Designing a minibinder against the toxin HigB-2

The binder covers a surface of the bacterial toxin HigB-2 where helices from both ends of the chain flank a strand and the loop that follows it. Hydrophobic and polar side chains both line this site.

Target sequence: MIIVETPIFTKQLLSALSDEEYRQFQNMLLERPDAGKIIPGSGGLRKLRWAAEGRGKRGGLRVIYYWFTAKGTIILLFIYPKNMQDNLTPDQLKQLRMIVEEEYHE

Starting binder, 93 residues: SKLRKYRIQAILAKIVLEMMMDDTDLVSKKTGEPVKILEVTEDYVKYEVGGEIYTLPPSEFVKKAEEQPYKKFLINAAEVYFKYLEKLKELEQ

Structure prediction before any mutation:
């Protein structure tokens, strides 16, 4: 299983999680790549709600990712705090779908 | 191509900024009213506070973002977005 980070994901990650917390996240996702719920109408994008151990209720994060089951590849698109809007608009979903198909779906 | 790759990264960062546009936790330091980001372009950021619309250059928006809750995520998304917009502009030269 291969994890690929987008530049925006990497930048946000550096402000969101320690290296050890990110390893907890990676280990969880590698064990359960379907842990995120499929976003309706997205063509397979998943949204995962996650918090590192020892963080309080307000320390939760959202991760948007795509899992290519046949390739064994997870594309981590972006990460954001749970206080932000939970729903992507139809236009945003269309843009994300095109990005995955165009750049990351070889 | 570099053009396609830079465009994609700008779009991803812009989506993060747009998601913050609907977040009610962004507030004006002066009034405490919600800040809603309406539009982000290479030349400006447009936002609304209390029904009034404001426009800032990108550098001034980053400075303003340092005053907000969740400033780290706002600053990061803005920096990535403007970085890739600048790279796109350089390719047009």
């Amino acid at each position: 299983m291969i994890i690929v980070e987008t530049p925006i994901f990497t930048k946000q990650l550096l402000s969101a999680l320690s290296d050890e917390e990110y390893r907890q996240f990676q280990n969880m996702l590698l064990e359960r790549p379907d842990a995120g719920k499929i976003i309706p109408g997205s063509g397979g994008l998943r949204k995962l709600r996650w918090a590192a151990e020892g963080r309080g209720k307000r320390g939760g994060l959202r991760v948007i990712y795509y899992w290519f089951t046949a390739k064994g590849t997870i594309i981590l698109l972006f990460i954001y705090p749970k206080n932000m809007q939970d729903n992507l608009t139809p236009d945003q979903l269309k843009q994300l779908r095109m990005i995955v198909e165009e750049e990351y779906h070889e | 191509s570099k053009l396609r790759k830079y465009r994609i990264q700008a779009i991803l960062a812009k989506i993060v900024l747009e998601m913050m546009m609907d977040d009610t936790d962004l507030v004006s330091k002066k009034t405490g009213e919600p800040v809603k980001i309406l539009e982000v372009t290479e030349d400006y950021v447009k936002y609304e506070v209390g029904g009034e619309i404001y426009t800032l250059p990108p550098s001034e928006f980053v400075k303003k973002a340092e005053e907000q809750p969740y400033k780290k995520f706002l600053i990061n998304a803005a920096e990535v977005y403007f970085k890739y917009l600048e790279k796109l502009k350089e390719l047009e030269q």

All structures here are computed, and each verdict on binding is a prediction drawn from a modeled interface, with nothing measured. Every edit is to the binder, and each mutant is made from and compared with the running best, initially the starting design.

1. If I8P/I11F went into the binder, would the complex be more or less stable? Far less stable, by prediction. In the binder's first helix, Ile8 rests on target Ile99 and Glu103, and Ile11 on target Gln95 and Ile99. The mutant cannot be placed reliably, so its contacts are unknown. Proline may distort the helix, though the bulkier phenylalanine could also contribute.

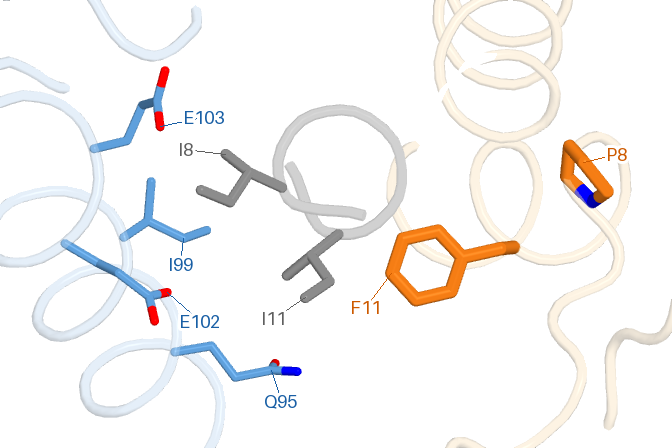
I8P/I11F laid onto the earlier design's pose, with old side chains gray, new ones orange, and target Gln95, Ile99, Glu102 and Glu103 blue. In every panel, a dashed line is a polar contact in that particular model; only those that persist from model to model count as bonds in the text.

2. Is the R4K/K72T/N76H mutant a weaker or stronger partner for the target? Stronger, the prediction suggests, and it becomes the running best. Binder position 4 shifts its salt bridge from target Glu103 to Glu102, while position 72 largely withdraws from target Ser15. In the third helix, binder His76 keeps a hydrogen bond to target Ser15 and reaches Leu14, but gives up hydrogen bonds to Lys11 and Gln12. The backbone of binder Met19 also gains a bond to target Gln85. No single edit can take the credit.

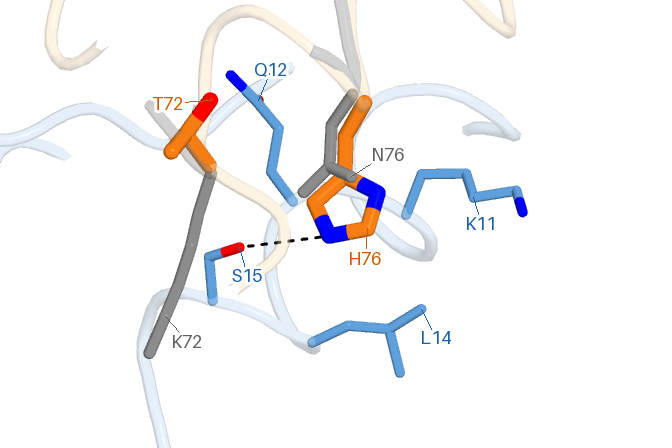
N76H and K72T beside target Lys11, Gln12, Leu14 and Ser15.

3. Does K4H/A13T/H76F help or hurt? It hurts predicted binding. Binder His4 loses the salt bridge, and Thr13, like the alanine before it, only grazes target Ile8. Binder Phe76 lies against target Ser15, but its ring cannot keep the hydrogen bond. Losing these polar links plausibly explains the decline.

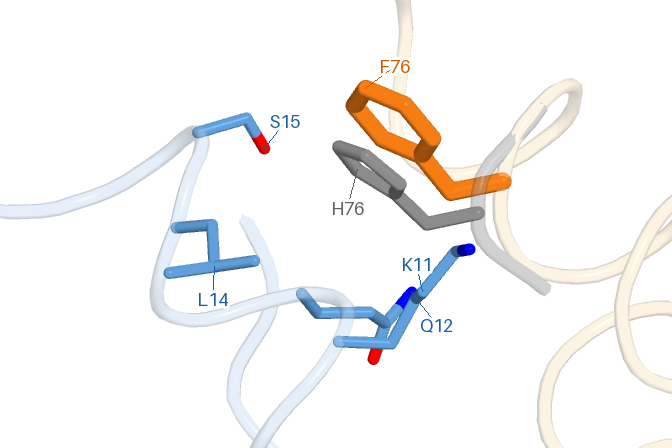
H76F with target Lys11, Gln12, Leu14 and Ser15.

4. Does I11M/A77N disrupt the binder's association with the target? Yes, association is predicted to weaken. Binder Met11 covers target Gln95 and Ile99 as isoleucine does, and binder Asn77 adds a hydrogen bond to target Gln12. Elsewhere, contacts with target Ser15 and Gln85 slip. This mix of gains and losses offers no clear explanation.

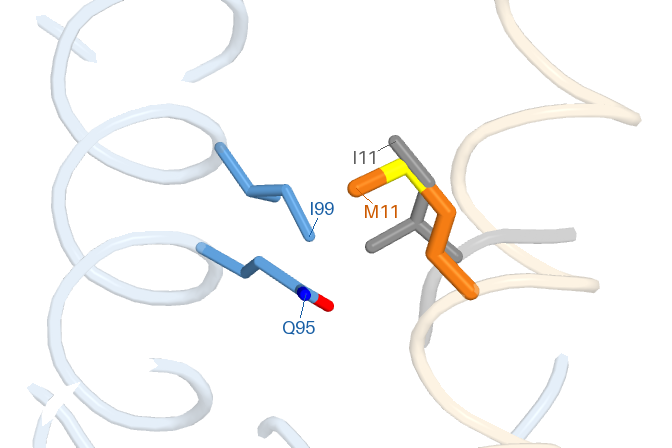
I11M beside target Gln95 and Ile99.

5. With I8L/E18H/F73V in the binder, would the complex be more or less stable? Much less stable, as modeled. In the running best, Ile8 meets target Ile99, Glu18 hydrogen-bonds to target Gln92, and Phe73 spans target Gln12, Ser15, Ala16, Tyr80 and Pro81. No trustworthy arrangement emerges for the mutant. Valine is probably too small to replace the ring, but the edits cannot be separated.

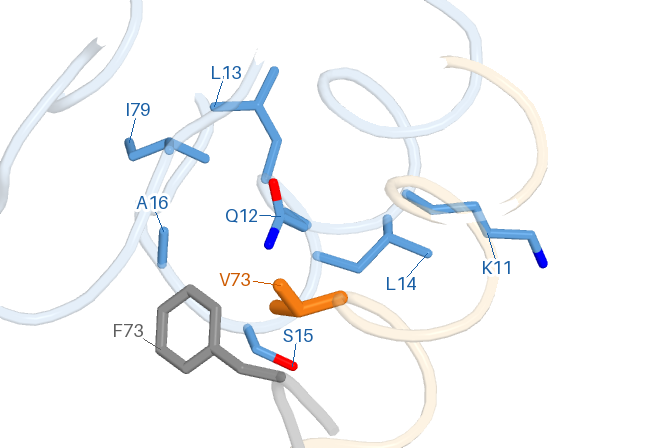
F73V laid onto the earlier design's pose, near target Gln12, Ser15, Ala16 and Ile79.

6. Is the K4R/V80L mutant a weaker or stronger partner? Apparently neither: predicted binding is about the same, and the running best stays. Binder Arg4 pairs with target Glu103 in place of Glu102. In the third helix, binder Leu80 sits on target Ile8 and Lys11, just as valine does. Both edits conserve the side chain's chemistry, which may be why little changes.

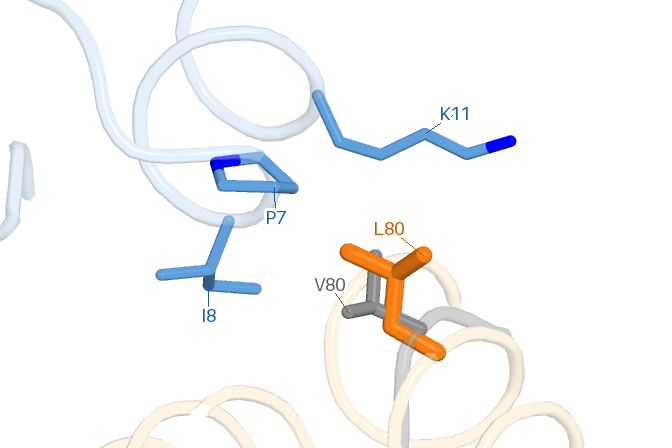
V80L with target Pro7, Ile8 and Lys11.

7. Does I15L/V80G help or hurt? It is predicted to hurt badly. Binder Leu15 keeps target Gln92 and Leu96 but loses Phe78, while binder Gly80 has no side chain to lay on target Ile8 and Lys11. Salt bridges to target Lys11 and Glu102 also disappear. Poorer packing from both helices is a likely cause, and glycine may loosen its helix too.

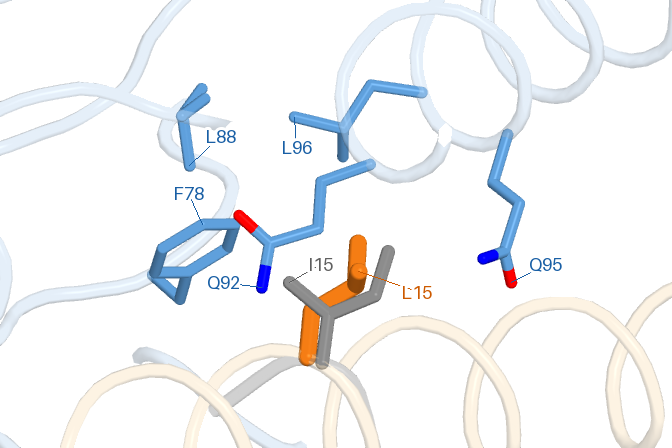
I15L among target Phe78, Leu88, Gln92, Gln95 and Leu96.

8. Does F73I/E79A/Y84R disrupt association? Yes, severely, according to the prediction. All these edits lie in the binder's third helix. Of the broad patch under the phenylalanine, Ile73 retains only target Pro81. Binder Ala79 loses the salt bridge to target Lys11, and binder Arg84 abandons target Pro7. The helix seems to lose much of its hold, with each edit's share unknown.

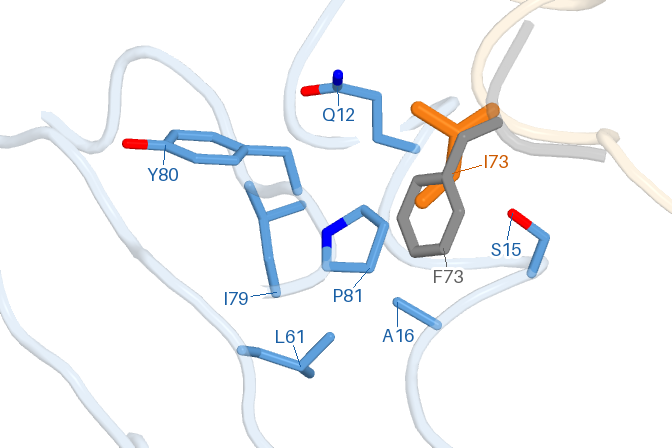
F73I near target Gln12, Ser15, Ala16, Tyr80 and Pro81.

9. Would K5T/I15N make the complex more or less stable? Less stable, as computed. Binder position 5 has little contact to lose. Binder Asn15 hydrogen-bonds to target Gln95 but leaves Phe78 and Leu96, and the bond from binder Glu18 to target Gln92 goes as well. A polar amide is probably a poor substitute for isoleucine on this greasy patch.

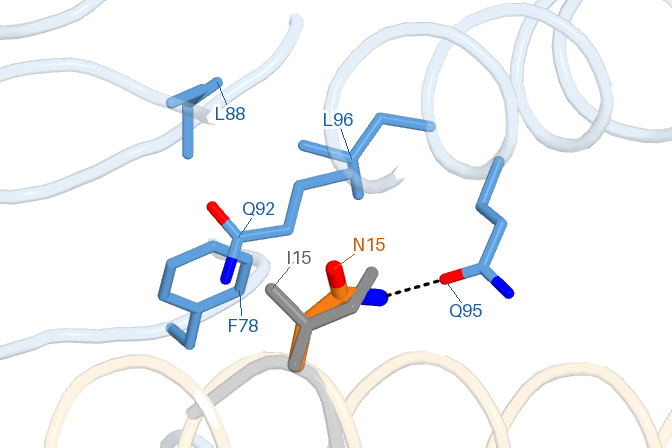
I15N with target Phe78, Gln92, Gln95 and Leu96.

10. Is the I11N/Y84N mutant a weaker or stronger partner? Weaker, it appears from the model. Binder Asn11 only brushes target Gln95 and no longer covers Ile99, while binder Asn84 loses the tyrosine's contact with target Pro7. Either loss of nonpolar surface could account for the result.

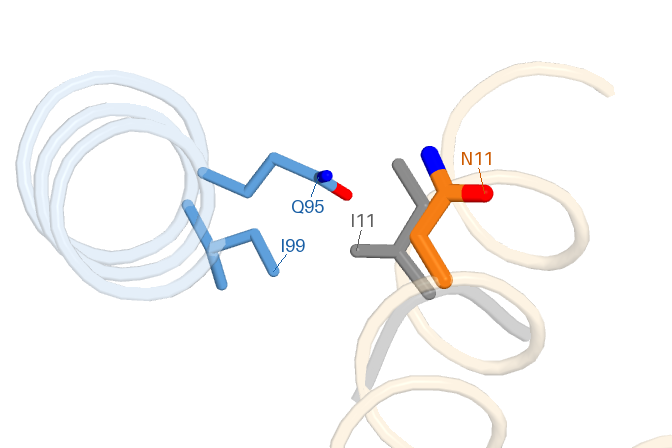
I11N beside target Gln95 and Ile99.

11. Does M19S/D23S help or hurt? It is expected to hurt. Late in the first helix, binder Met19 nestles among target Phe78, Tyr80, Gln85 and Leu88, whereas serine merely skims Gln85 and Gln92. Binder Ser23 loses a faint contact with the target loop. The missing methionine looks like the larger cost, although it is not tested alone.

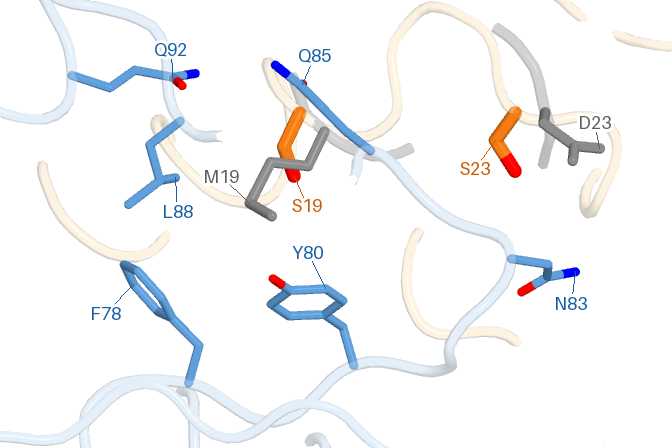
M19S/D23S with target Phe78, Tyr80, Asn83, Gln85 and Leu88.

12. Does V16Y/H76N disrupt association with the target? No, association is predicted to improve, and both edits are carried forward. Binder Val16 lies only against target Phe78. Tyrosine also reaches target Ile8, Gln12 and Ile79 and hydrogen-bonds to the Ile79 backbone, so it seems to fill spare room while satisfying a polar group on the strand. Binder Asn76 regains its hydrogen bond to target Gln12 and may share the credit.

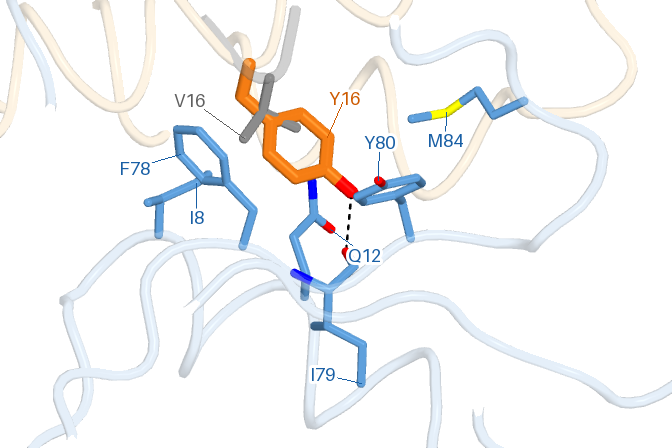
V16Y among target Ile8, Gln12, Phe78, Ile79, Tyr80 and Met84.

13. If T24P/T72K went into the binder, would the complex be more or less stable? Far more stable, by prediction, making this the running best. Binder Pro24 only grazes target Asn83, and binder Lys72 only grazes target Gln12 and Ser15, though binder Asp22 now settles on target Gln85. The contacts do not explain so large a gain. Proline may stiffen the loop after the first helix in a useful shape.

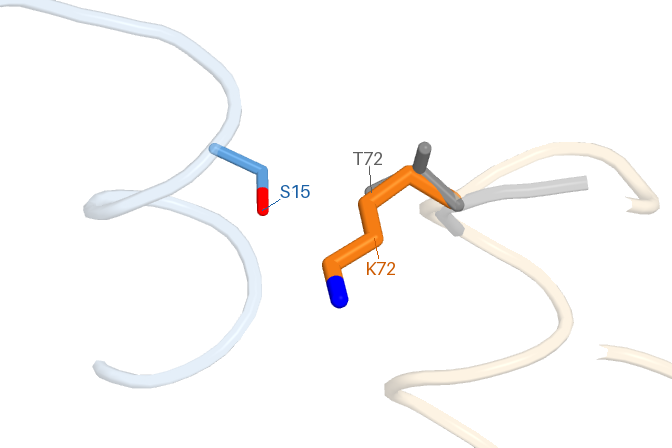
T72K beside target Ser15.

14. Is the I15Y/D23P mutant a weaker or stronger partner? Much weaker, the model suggests. Binder Tyr15 picks up target Gln95 but loses Phe78, and binder Ile11 and Leu12 both come off target Ile99. In the loop, binder Pro23 loses the aspartate's contact with target Met84. The large ring may wedge the first helix away, and proline may misdirect the loop.

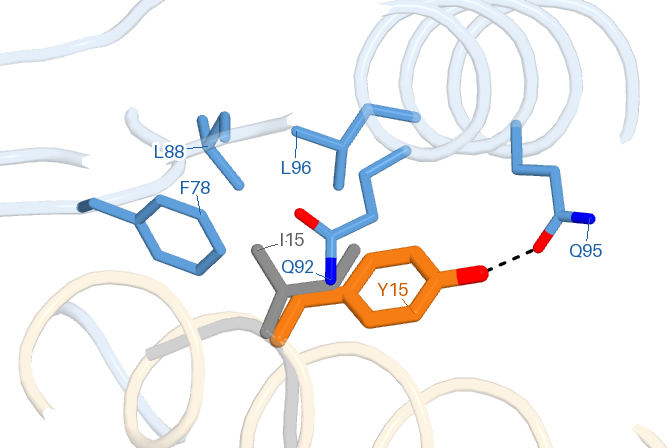
I15Y with target Phe78, Leu88, Gln92, Gln95 and Leu96.

15. Does D22G/P24T help or hurt? It hurts greatly in the prediction. Binder Gly22 loses target Gln85, and binder Thr24 loses a light touch on target Asn83. So steep a fall for so little lost contact suggests that the shape of this turn matters, since both edits give the backbone more freedom.

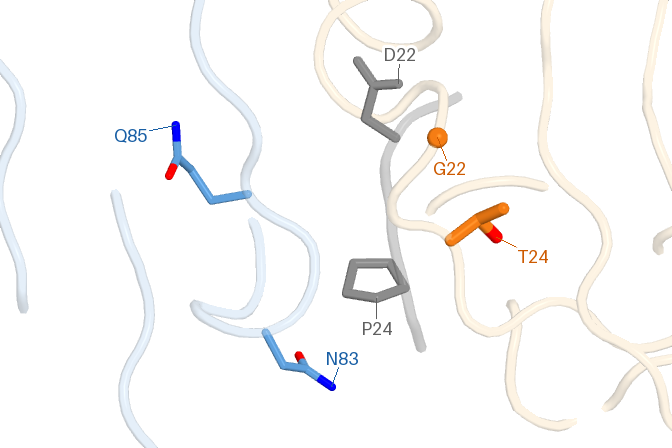
D22G/P24T near target Asn83 and Gln85.

16. Does I15V/F73W disrupt association? No, predicted association is essentially unaffected, and neither edit is kept. Binder Val15 holds target Phe78 and Gln92 but loses Leu96. Binder Trp73 preserves the phenylalanine's contacts and adds target Leu61 and Tyr80. Both edits may be tolerated, or a gain from one may offset a loss from the other.

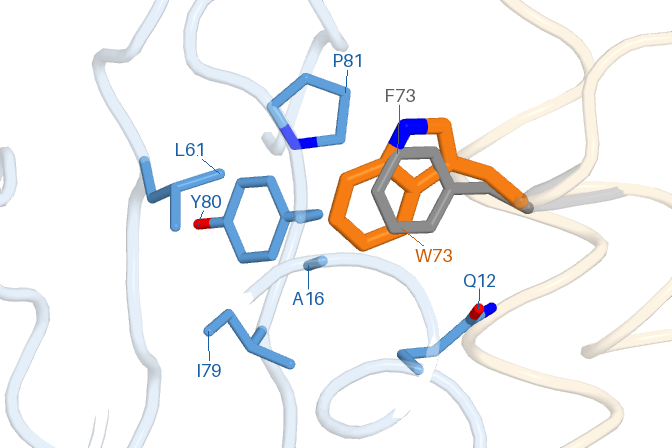
F73W among target Gln12, Ala16, Leu61, Tyr80 and Pro81.

17. Would F73L/N76L leave the complex more or less stable? Far less stable, as modeled. Binder Leu73 keeps target Pro81 but loses Gln12 and Ala16. Binder Leu76 still leans on target Lys11, yet its side chain cannot hydrogen-bond to Gln12 or Ser15. This target helix appears to suit an aromatic ring with a polar neighbor, and leucine supplies neither.

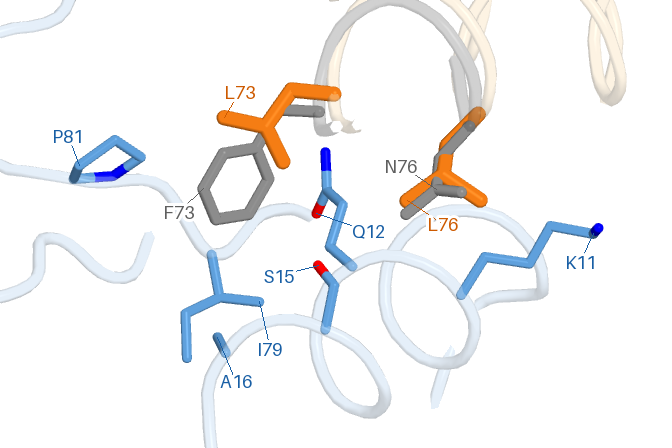
F73L/N76L with target Lys11, Gln12, Ser15, Ala16 and Pro81.

18. Is the K4R/D22G/K71E mutant a weaker or stronger partner? Weaker, by prediction. Binder Arg4 gains a salt bridge to target Glu102, but binder Gly22 retains only a trace of contact with target Gln85, and binder Glu71 loses a slight touch on target Pro81. Glycine at position 22 again accompanies a decline, which makes it a suspect, though the charge reversal at 71 could also matter.

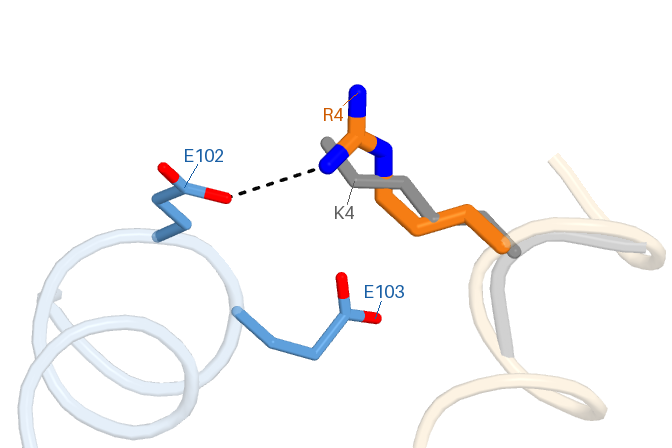
K4R beside target Glu102 and Glu103.

The best design overall is mutant 13, predicted to bind far better than the start. It differs from the start by R4K/V16Y/T24P, since positions 72 and 76 have returned to their original residues.

Final sequence: SKLKKYRIQAILAKIYLEMMMDDPDLVSKKTGEPVKILEVTEDYVKYEVGGEIYTLPPSEFVKKAEEQPYKKFLINAAEVYFKYLEKLKELEQ

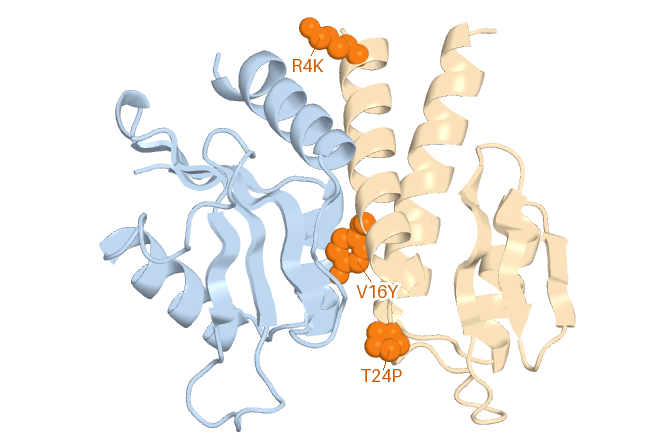
The whole final complex, with the target pale blue, the binder pale orange and the R4K/V16Y/T24P side chains as orange spheres.

The predictions favor a hydrophobic face on the binder's first helix, with Ile8, Ile11, Leu12, Ile15 and Met19 covering the target from Ile99 across Phe78 to Leu88. Binder position 15 seems to need a beta-branched, nonpolar side chain that reaches target Phe78. Binder Tyr16, with its hydrogen bond to the target strand, and the turn containing Asp22 and Pro24 complete this side.

On the binder's third helix, the predictions favor an aromatic ring at 73 between target Ala16 and Pro81, and asparagine or histidine at 76 to bond with target Ser15. The better designs also keep an acid at 79 facing target Lys11, an aliphatic residue at 80 on target Ile8, and tyrosine at 84 on target Pro7.

Because the edits come in groups, advice on single positions is inferred. With that limit, the predictions favor avoiding proline at binder position 8, glycine at 22 or 80, small polar residues at 11, 15 or 19, leucine or tyrosine at 15, aliphatic residues at 73, and side chains that cannot hydrogen-bond at 76.